Mutating a minibinder against a TfoX N-terminal domain protein

The starting design is a helical minibinder of 66 residues that lays its third helix against a TfoX N-terminal domain-containing protein from Cystobacterineae.

Target sequence: MPQMDSYTQYTLELLEPLGAVQTRFMFGGWGFSYGGRMFGLIVDGRFYLKTDELTRPAFEAAGCTQWVYDNGKGKPPVAMPYFTPPADAADDARELLPWARRAVEAAQRAAAKKKKPSGAKKAAAKKAPAAKKAPAKKKAPAAKKKTALKRS

Starting binder sequence: QDFGDLLKSPAMSGDFEDQVREIKRRIRQGASKRFIRLAIMYLYLEGNLDSPEFKRAVAELRKHLQ

Folding the sequences together gives this model.
Amino acid sequence: MPQMDSYTQYTLELLEPLGAVQTRFMFGGWGFSYGGRMFGLIVDGRFYLKTDELTRPAFEAAGCTQWVYDNGKGKPPVAMPYFTPPADAADDARELLPWARRAVEAAQRAAAKKKKPSGAKKAAAKKAPAAKKAPAKKKAPAAKKKTALKRS
Amino acid sequence: QDFGDLLKSPAMSGDFEDQVREIKRRIRQGASKRFIRLAIMYLYLEGNLDSPEFKRAVAELRKHLQ
Repeated sequence: MPQMDSYTQYTLELLEPLGAVQTRFMFGGWGFSYGGRMFGLIVDGRFYLKTDELTRPAFEAAGCTQWVYDNGKGKPPVAMPYFTPPADAADDARELLPWARRAVEAAQRAAAKKKKPSGAKKAAAKKAPAAKKAPAKKKAPAAKKKTALKRS
Repeated sequence: QDFGDLLKSPAMSGDFEDQVREIKRRIRQGASKRFIRLAIMYLYLEGNLDSPEFKRAVAELRKHLQ
């Protein structure tokens, strides 16, 4: 297990007002979880918070940067539903807290979808509603289209 | 073997068991250790880290990195 670097330790300290945050090394970065669900991560020296369709517009309006994974070669990059916090919140625990709470709530909503009755699990896989008719498409149907073009 | 290609698979839109099954299928087809590390990272991002099923699946996948 690699030792936690000072940036990851500092970020964990900023997140203290959430309570009960756990860290975990994940090949190439560090993950932050609450209640057994990952809500944030540090990769390539940058801290990102989980978003979903409800919270993404706030992150985009604040000018946050989306985590984009380089898929290599001439393939389009993969935009993940994770965004940096706003710059004015990045070094201030009080300013960071509402953004971190949005991330925890997004993780909790995602978890709740997976815990629905068995029919709901199958239906969720079939439904891919909102933007979801395009797993391979790229039209970023829903709330994600803006940041797919941003560089990280 | 390409992580971005994995994320486009319909199986990755399924539940945790579907995701693990698809990752194992690609490992059987000769996926790189880099692919396996990234796939495990993805399971951490999406999974219930406290569940015994998650812990067992990740431990099993990690054996392919040894």

Target residues are always marked "target" here, and all others belong to the binder. Helix 3 covers a largely hydrophobic surface that includes target M26, F27, W67, Y69, M80 and Y82. The end of this helix meets target R37, K50 and K114, and the following loop runs beside target G36. Helix 1 reaches target Y69 and M80, and helix 4 reaches target F27.

Nothing was assayed, so every structure and binding effect is a model's prediction. Each trial mutates the best design so far, called the parent, which is replaced only when predicted binding improves.

1. Q: What does N48D do in the loop after helix 3? A: Predicted binding is essentially unchanged, and the parent stays. Aspartate lies against target R37 just as asparagine does. A negative charge beside arginine might seem attractive, but no salt bridge appears.

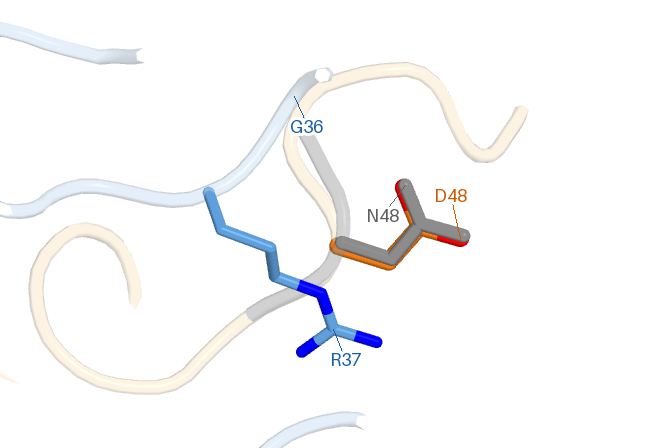
N48D beside target G36 and R37, with the old side chain gray, the new one orange and target residues blue. Throughout, dashed lines are the polar contacts of just the one model drawn; the text counts only contacts that most of the models share.

2. Q: How does R37P, in helix 3, fare? A: It is predicted to be harmful. Proline keeps the arginine's contact with target F27, while L49 loses its contact with target R24. Proline lacks the backbone NH needed for helical hydrogen bonding, so strain in the main binding helix is a likely cause.

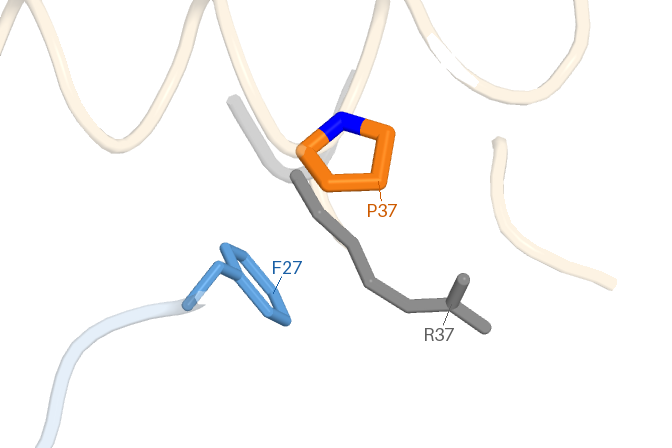
R37P on the binder, shown with target F27.

3. Q: What follows from F16L+D50E, in helix 2 and the loop after helix 3? A: Predicted binding is improved, and both mutations enter the parent. D50 only grazes target G35 and G36, whereas the longer glutamate settles against target G36. Position 16 has no lasting target contact in either form, and L49 parts from target R24. The added reach may help, but neither mutation is tested alone.

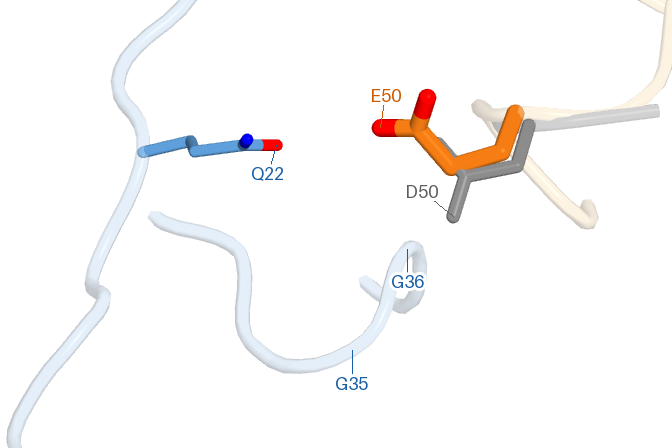
D50E with target Q22, G35 and G36.

4. Q: What is the effect of E46M, at the end of helix 3? A: The predicted loss is large. Glutamate forms salt bridges with target K50 and K114 and a backbone hydrogen bond with target R37. Methionine keeps none of these and merely brushes the lysines. This positive patch apparently needs a complementary charge, which a neutral chain of similar length cannot supply.

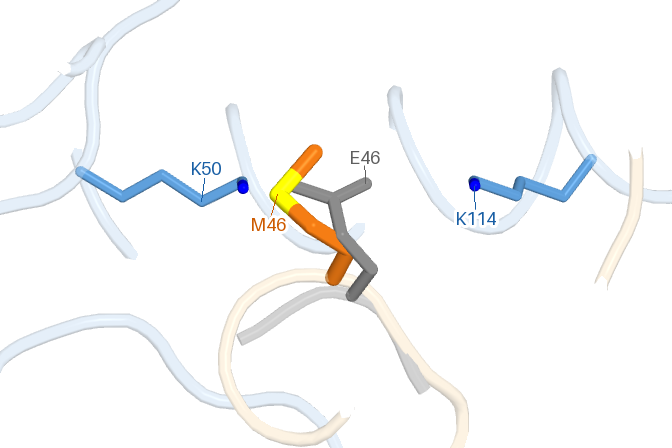
E46M with target K50 and K114.

5. Q: How does N48D behave now that the parent carries F16L+D50E? A: Again it is predicted to be harmless, and it is not adopted. The contact with target R37 persists, and E46 adds a backbone hydrogen bond with target K114. An extra modelled bond need not mean a better design.

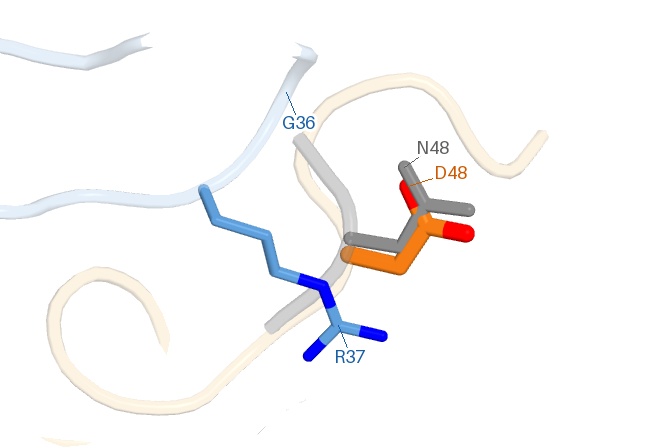
N48D in the F16L+D50E parent, with target G36 and R37.

6. Q: What happens with Q19Y+P52D, in helices 2 and 4? A: Predicted affinity is lower. Q19 has a glancing contact with target K114 that tyrosine does not keep, and position 52 holds no contact before or after. The binder shifts on the target, and L45 separates from target Y82. The mutations may therefore act indirectly, by changing how the helices sit.

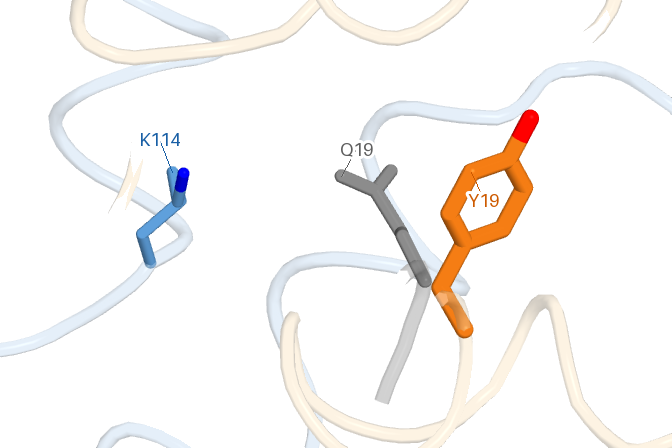
Q19Y shown with target K114.

7. Q: What comes of D18A+R62Y, also in helices 2 and 4? A: Predicted binding is reduced. Tyrosine gives up the arginine's faint contact with target F27, and neither residue at position 18 engages the target. So small a change in contacts does not explain the result.

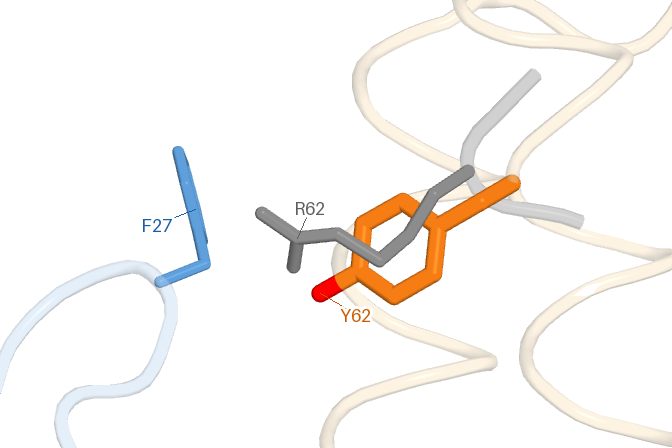
R62Y shown with target F27.

8. Q: How does the design respond to E17W+E53G+R56H+L65I, spread over helices 2 and 4? A: Predicted affinity is much lower. Of these positions only 65 meets the target, and both leucine and isoleucine rest on target F27. Elsewhere, F3 leaves target Y69, Y42 leaves target M80 and G4 loses its backbone hydrogen bond with target N71, although E46 gains one with target K114. Glycine in a helix or a bulky new tryptophan could disturb the fold, but their effects cannot be separated from the rest.

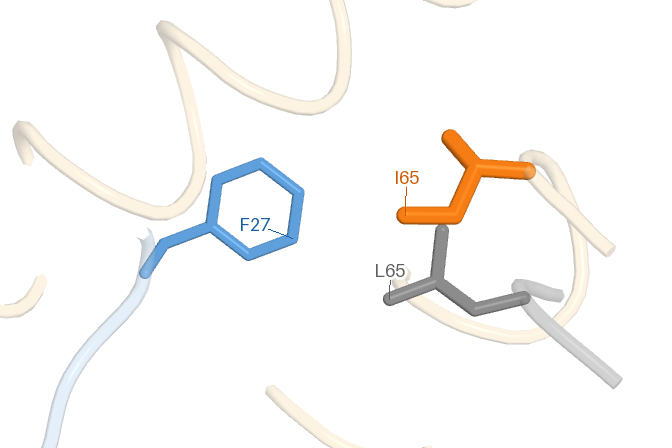
L65I beside target F27.

9. Q: What does G47E do just after helix 3? A: It brings a predicted loss. Glutamate makes a new salt bridge with target K114, but positions 46 and 47 both lose their backbone hydrogen bonds with target R37. The charge pair seems to come at the cost of a more useful loop geometry.

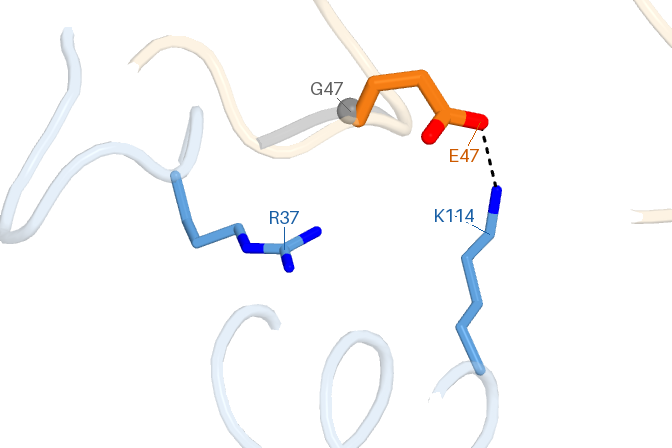
G47E with target R37 and K114.

10. Q: What is the result of L45A, in helix 3? A: Predicted binding is sharply reduced. Leucine nestles among target M38, W67 and Y82, while alanine reaches only target Y82. Y42 also loses target M80, and E46 its backbone bond with target R37. New contacts from R34 to target Y69 and D70 do not compensate, probably because a methyl group leaves the hydrophobic pocket underfilled.

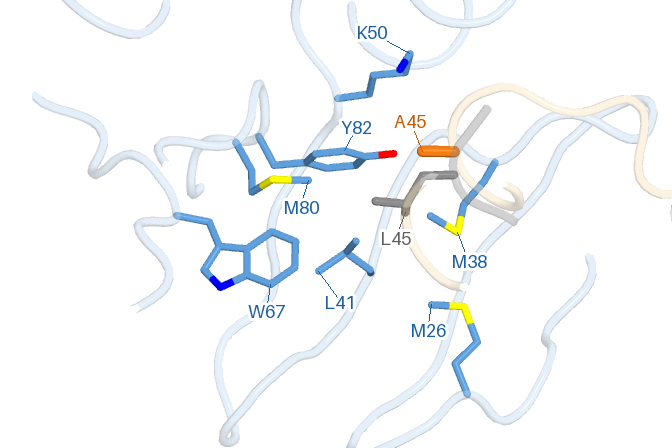
L45A among target M26, M38, L41, K50, W67, M80 and Y82.

11. Q: How does L38F, in helix 3, turn out? A: Predicted affinity is higher, and this becomes the parent. Both side chains lie against target Y69, but phenylalanine offers an aromatic face that may suit the tyrosine better than branched leucine does. The binder's N-terminus also rearranges: Q1 gains a backbone hydrogen bond with target K75, and F3 gains one, along with packing, at target N71. The bonds from G4 to target N71 and from R34 to target Y69 disappear.

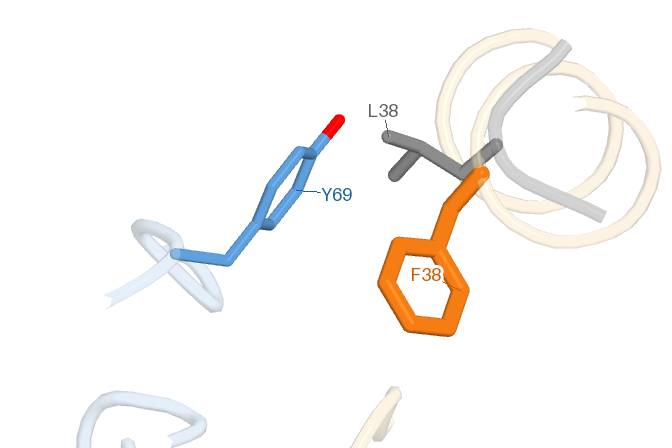
L38F beside target Y69.

12. Q: What do the loop mutations S13A+G47N do? A: They leave predicted binding about the same, so the parent stands. Position 13 stays clear of the target. Glycine at 47 skims target G36 and R37, and asparagine skims target G36 and K114. N48 comes away from target R37 at no evident cost.

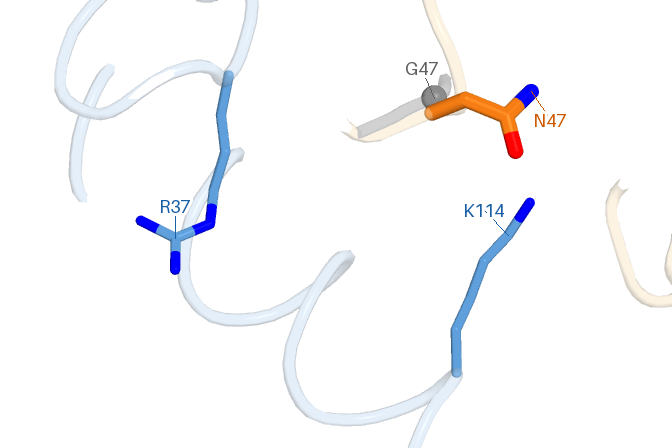
G47N with target R37 and K114.

13. Q: What about Q1V+E17D, at the N-terminus and in helix 2? A: The pair is predicted to be harmful. Position 1 loses its backbone hydrogen bond with target K75, and position 17 remains outside the interface. The lost bond need not be the cause, since aspartate favors helices less than glutamate does and could weaken helix 2.

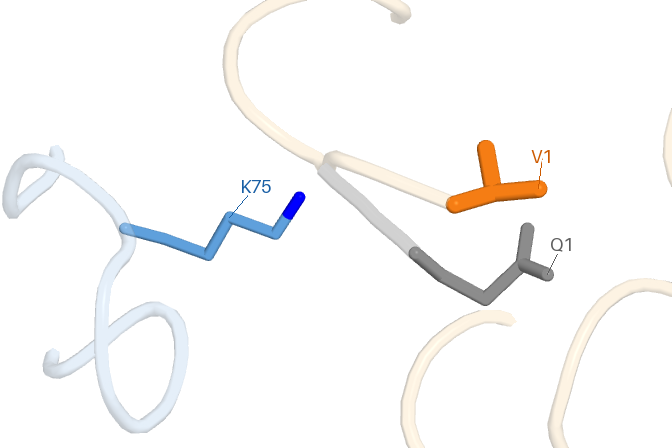
Q1V shown with target K75.

14. Q: What is the effect of R34A+R62G, in helices 3 and 4? A: Predicted binding is roughly unchanged, and neither mutation is kept. Alanine gives up a salt bridge with target D70 and a hydrogen bond to its backbone, and positions 62 and 65 both lose target F27. Meanwhile M41 and Y44 pick up target F27, and F38 reaches target M80. Either the arginines contribute little or the new packing offsets their removal.

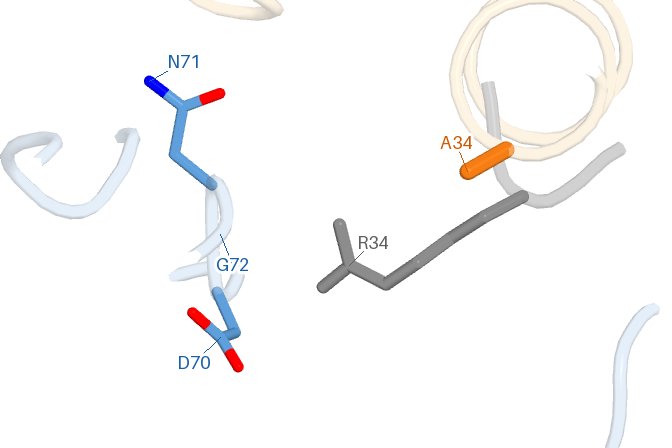
R34A with target D70, N71 and G72.

15. Q: What happens with G47Y+E50G, both in the loop after helix 3? A: A large predicted loss follows. Tyrosine leans on target K114, while glycine at 50 abandons target G36. Farther away, Q1 loses its bond with target K75, F3 its packing against target N71 and R34 its salt bridge with target D70, although D2 gains packing at target N71 and M41 at target M26. Adding bulk at one point and flexibility at another may reshape the loop.

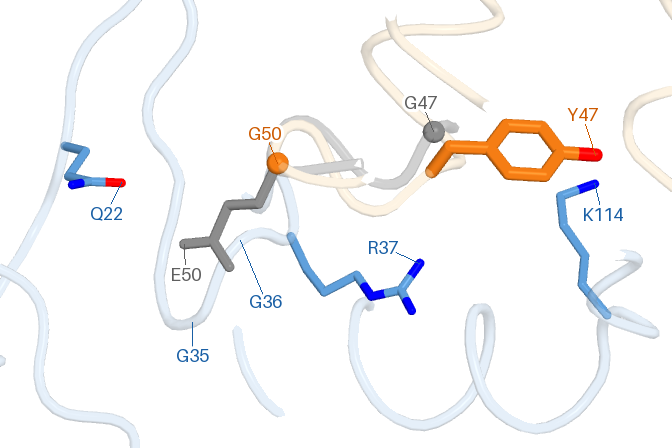
G47Y+E50G with target Q22, G35, G36, R37 and K114.

16. Q: How does D2N+D15P+E17D+L45V fare, spanning the early loops and helices 2 and 3? A: Predicted affinity is far lower. Valine at 45 retains target Y82 but loses target M38 and W67. Position 2 trades a hydrogen bond with target N71 for contact with target K75, G47 gains a backbone bond with target R37, and positions 15 and 17 stay off the target. The resemblance to L45A suggests that valine is also too short, though the other mutations may contribute.

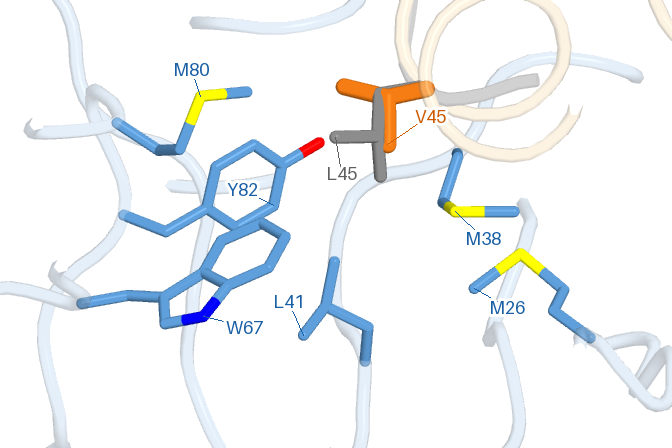
L45V among target M26, M38, L41, W67, M80 and Y82.

17. Q: What does I40W do in helix 3? A: It is predicted to be very harmful. Tryptophan touches target F27 as isoleucine does, but R62 loses its contact with that ring, while F38 gains target M80. These changes hardly account for the size of the effect. The large indole may crowd the binder residues gathered around target F27.

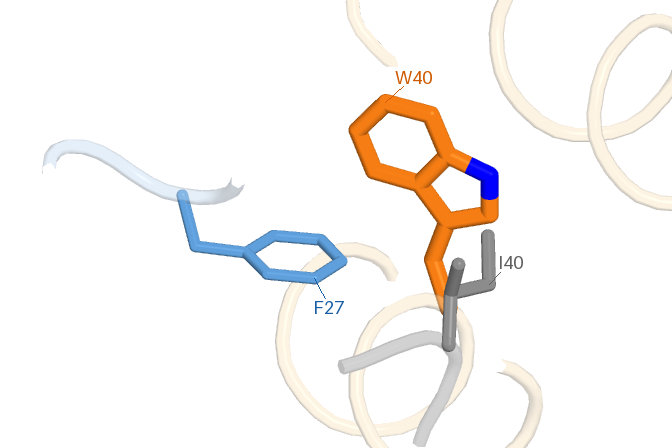
I40W beside target F27.

18. Q: What follows from F38Y+I40E+Y42G+L49F, in helix 3 and the next loop? A: Predicted binding is greatly reduced. In the parent these positions meet target Y69, F27, M80 and G36, respectively. The mutant cannot be placed reliably on the target, so its contacts are unknown. A charge beside target F27 and a glycine replacing a helical tyrosine are plausible liabilities, but neither is isolated.

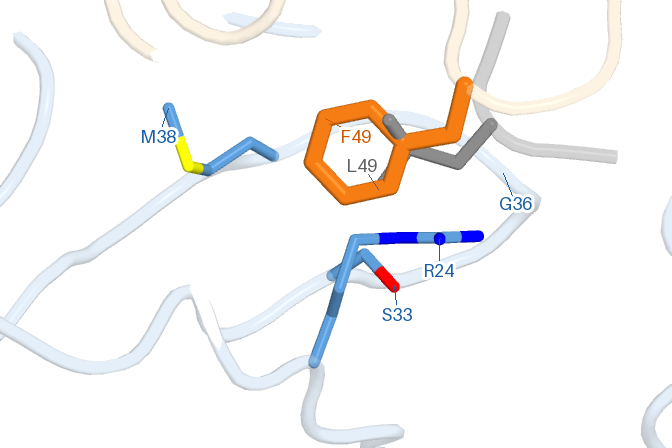
L49F shown with target R24, S33, G36 and M38.

19. Q: What comes of S13A+F38M+G47N+N48D, in helix 3 and the loops? A: There is a predicted gain, and all four mutations are kept. Methionine at 38 holds target Y69 and also reaches target W67. A13 stays off the target, and N47 and D48 make only light contact around target G36 and R37. F3 gains target V78 and M41 gains target M26, while the Q1 bond with target K75, the F3 packing at target N71 and the R34 salt bridge with target D70 are lost. The other mutations were neutral earlier, which points to flexible methionine fitting against both rings, though a combined effect remains possible.

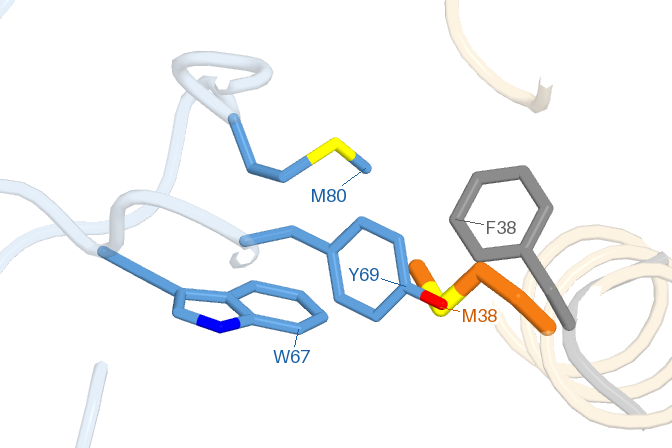
F38M on the binder, with target W67, Y69 and M80.

The best design is the product of trial 19, which differs from the start by S13A+F16L+L38M+G47N+N48D+D50E. Its predicted binding is greatly improved over the starting design, and its interface is modelled with confidence.

Final binder sequence: QDFGDLLKSPAMAGDLEDQVREIKRRIRQGASKRFIRMAIMYLYLENDLESPEFKRAVAELRKHLQ

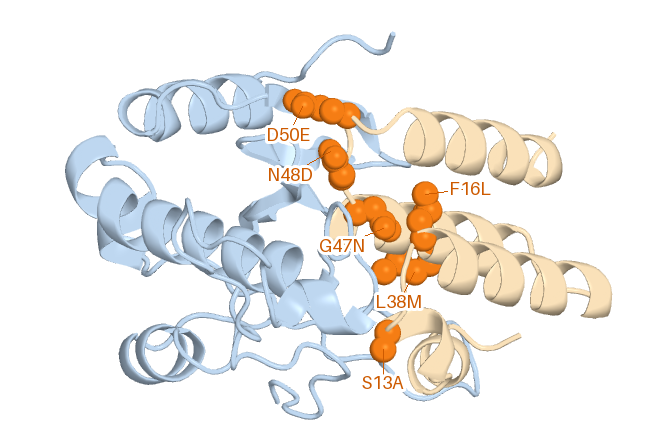
The whole final complex, with the target pale blue, the binder pale orange and side chains that differ from the start as orange spheres.

For this target, the predictions favor an intact helix 3 with a hydrophobic face and an acidic end. The clearest preferences are leucine at 45, long enough to span target M38, W67 and Y82, and glutamate at 46, facing target K50 and K114. At 38, phenylalanine improves on leucine against target Y69, and the best design has a methionine that also reaches target W67. Position 40 suits isoleucine far better than tryptophan beside target F27. F3, M41, Y42 and Y44 extend the hydrophobic face, though none is tested alone.

In the following loop, the favored design pairs the L49 backbone with target G36 and rests E50 against the same residue. Position 47 tolerates glycine or asparagine, and 48 asparagine or aspartate. Elsewhere, R34 and R62 can be replaced together at little predicted cost.

The predictions argue against proline within helix 3, a shorter side chain at 45, loss of the charge at 46, great bulk at 40 and glutamate at 47. They also counsel care in helices 2 and 4, where several combinations lower predicted affinity even though most of the mutated residues make little or no contact with the target.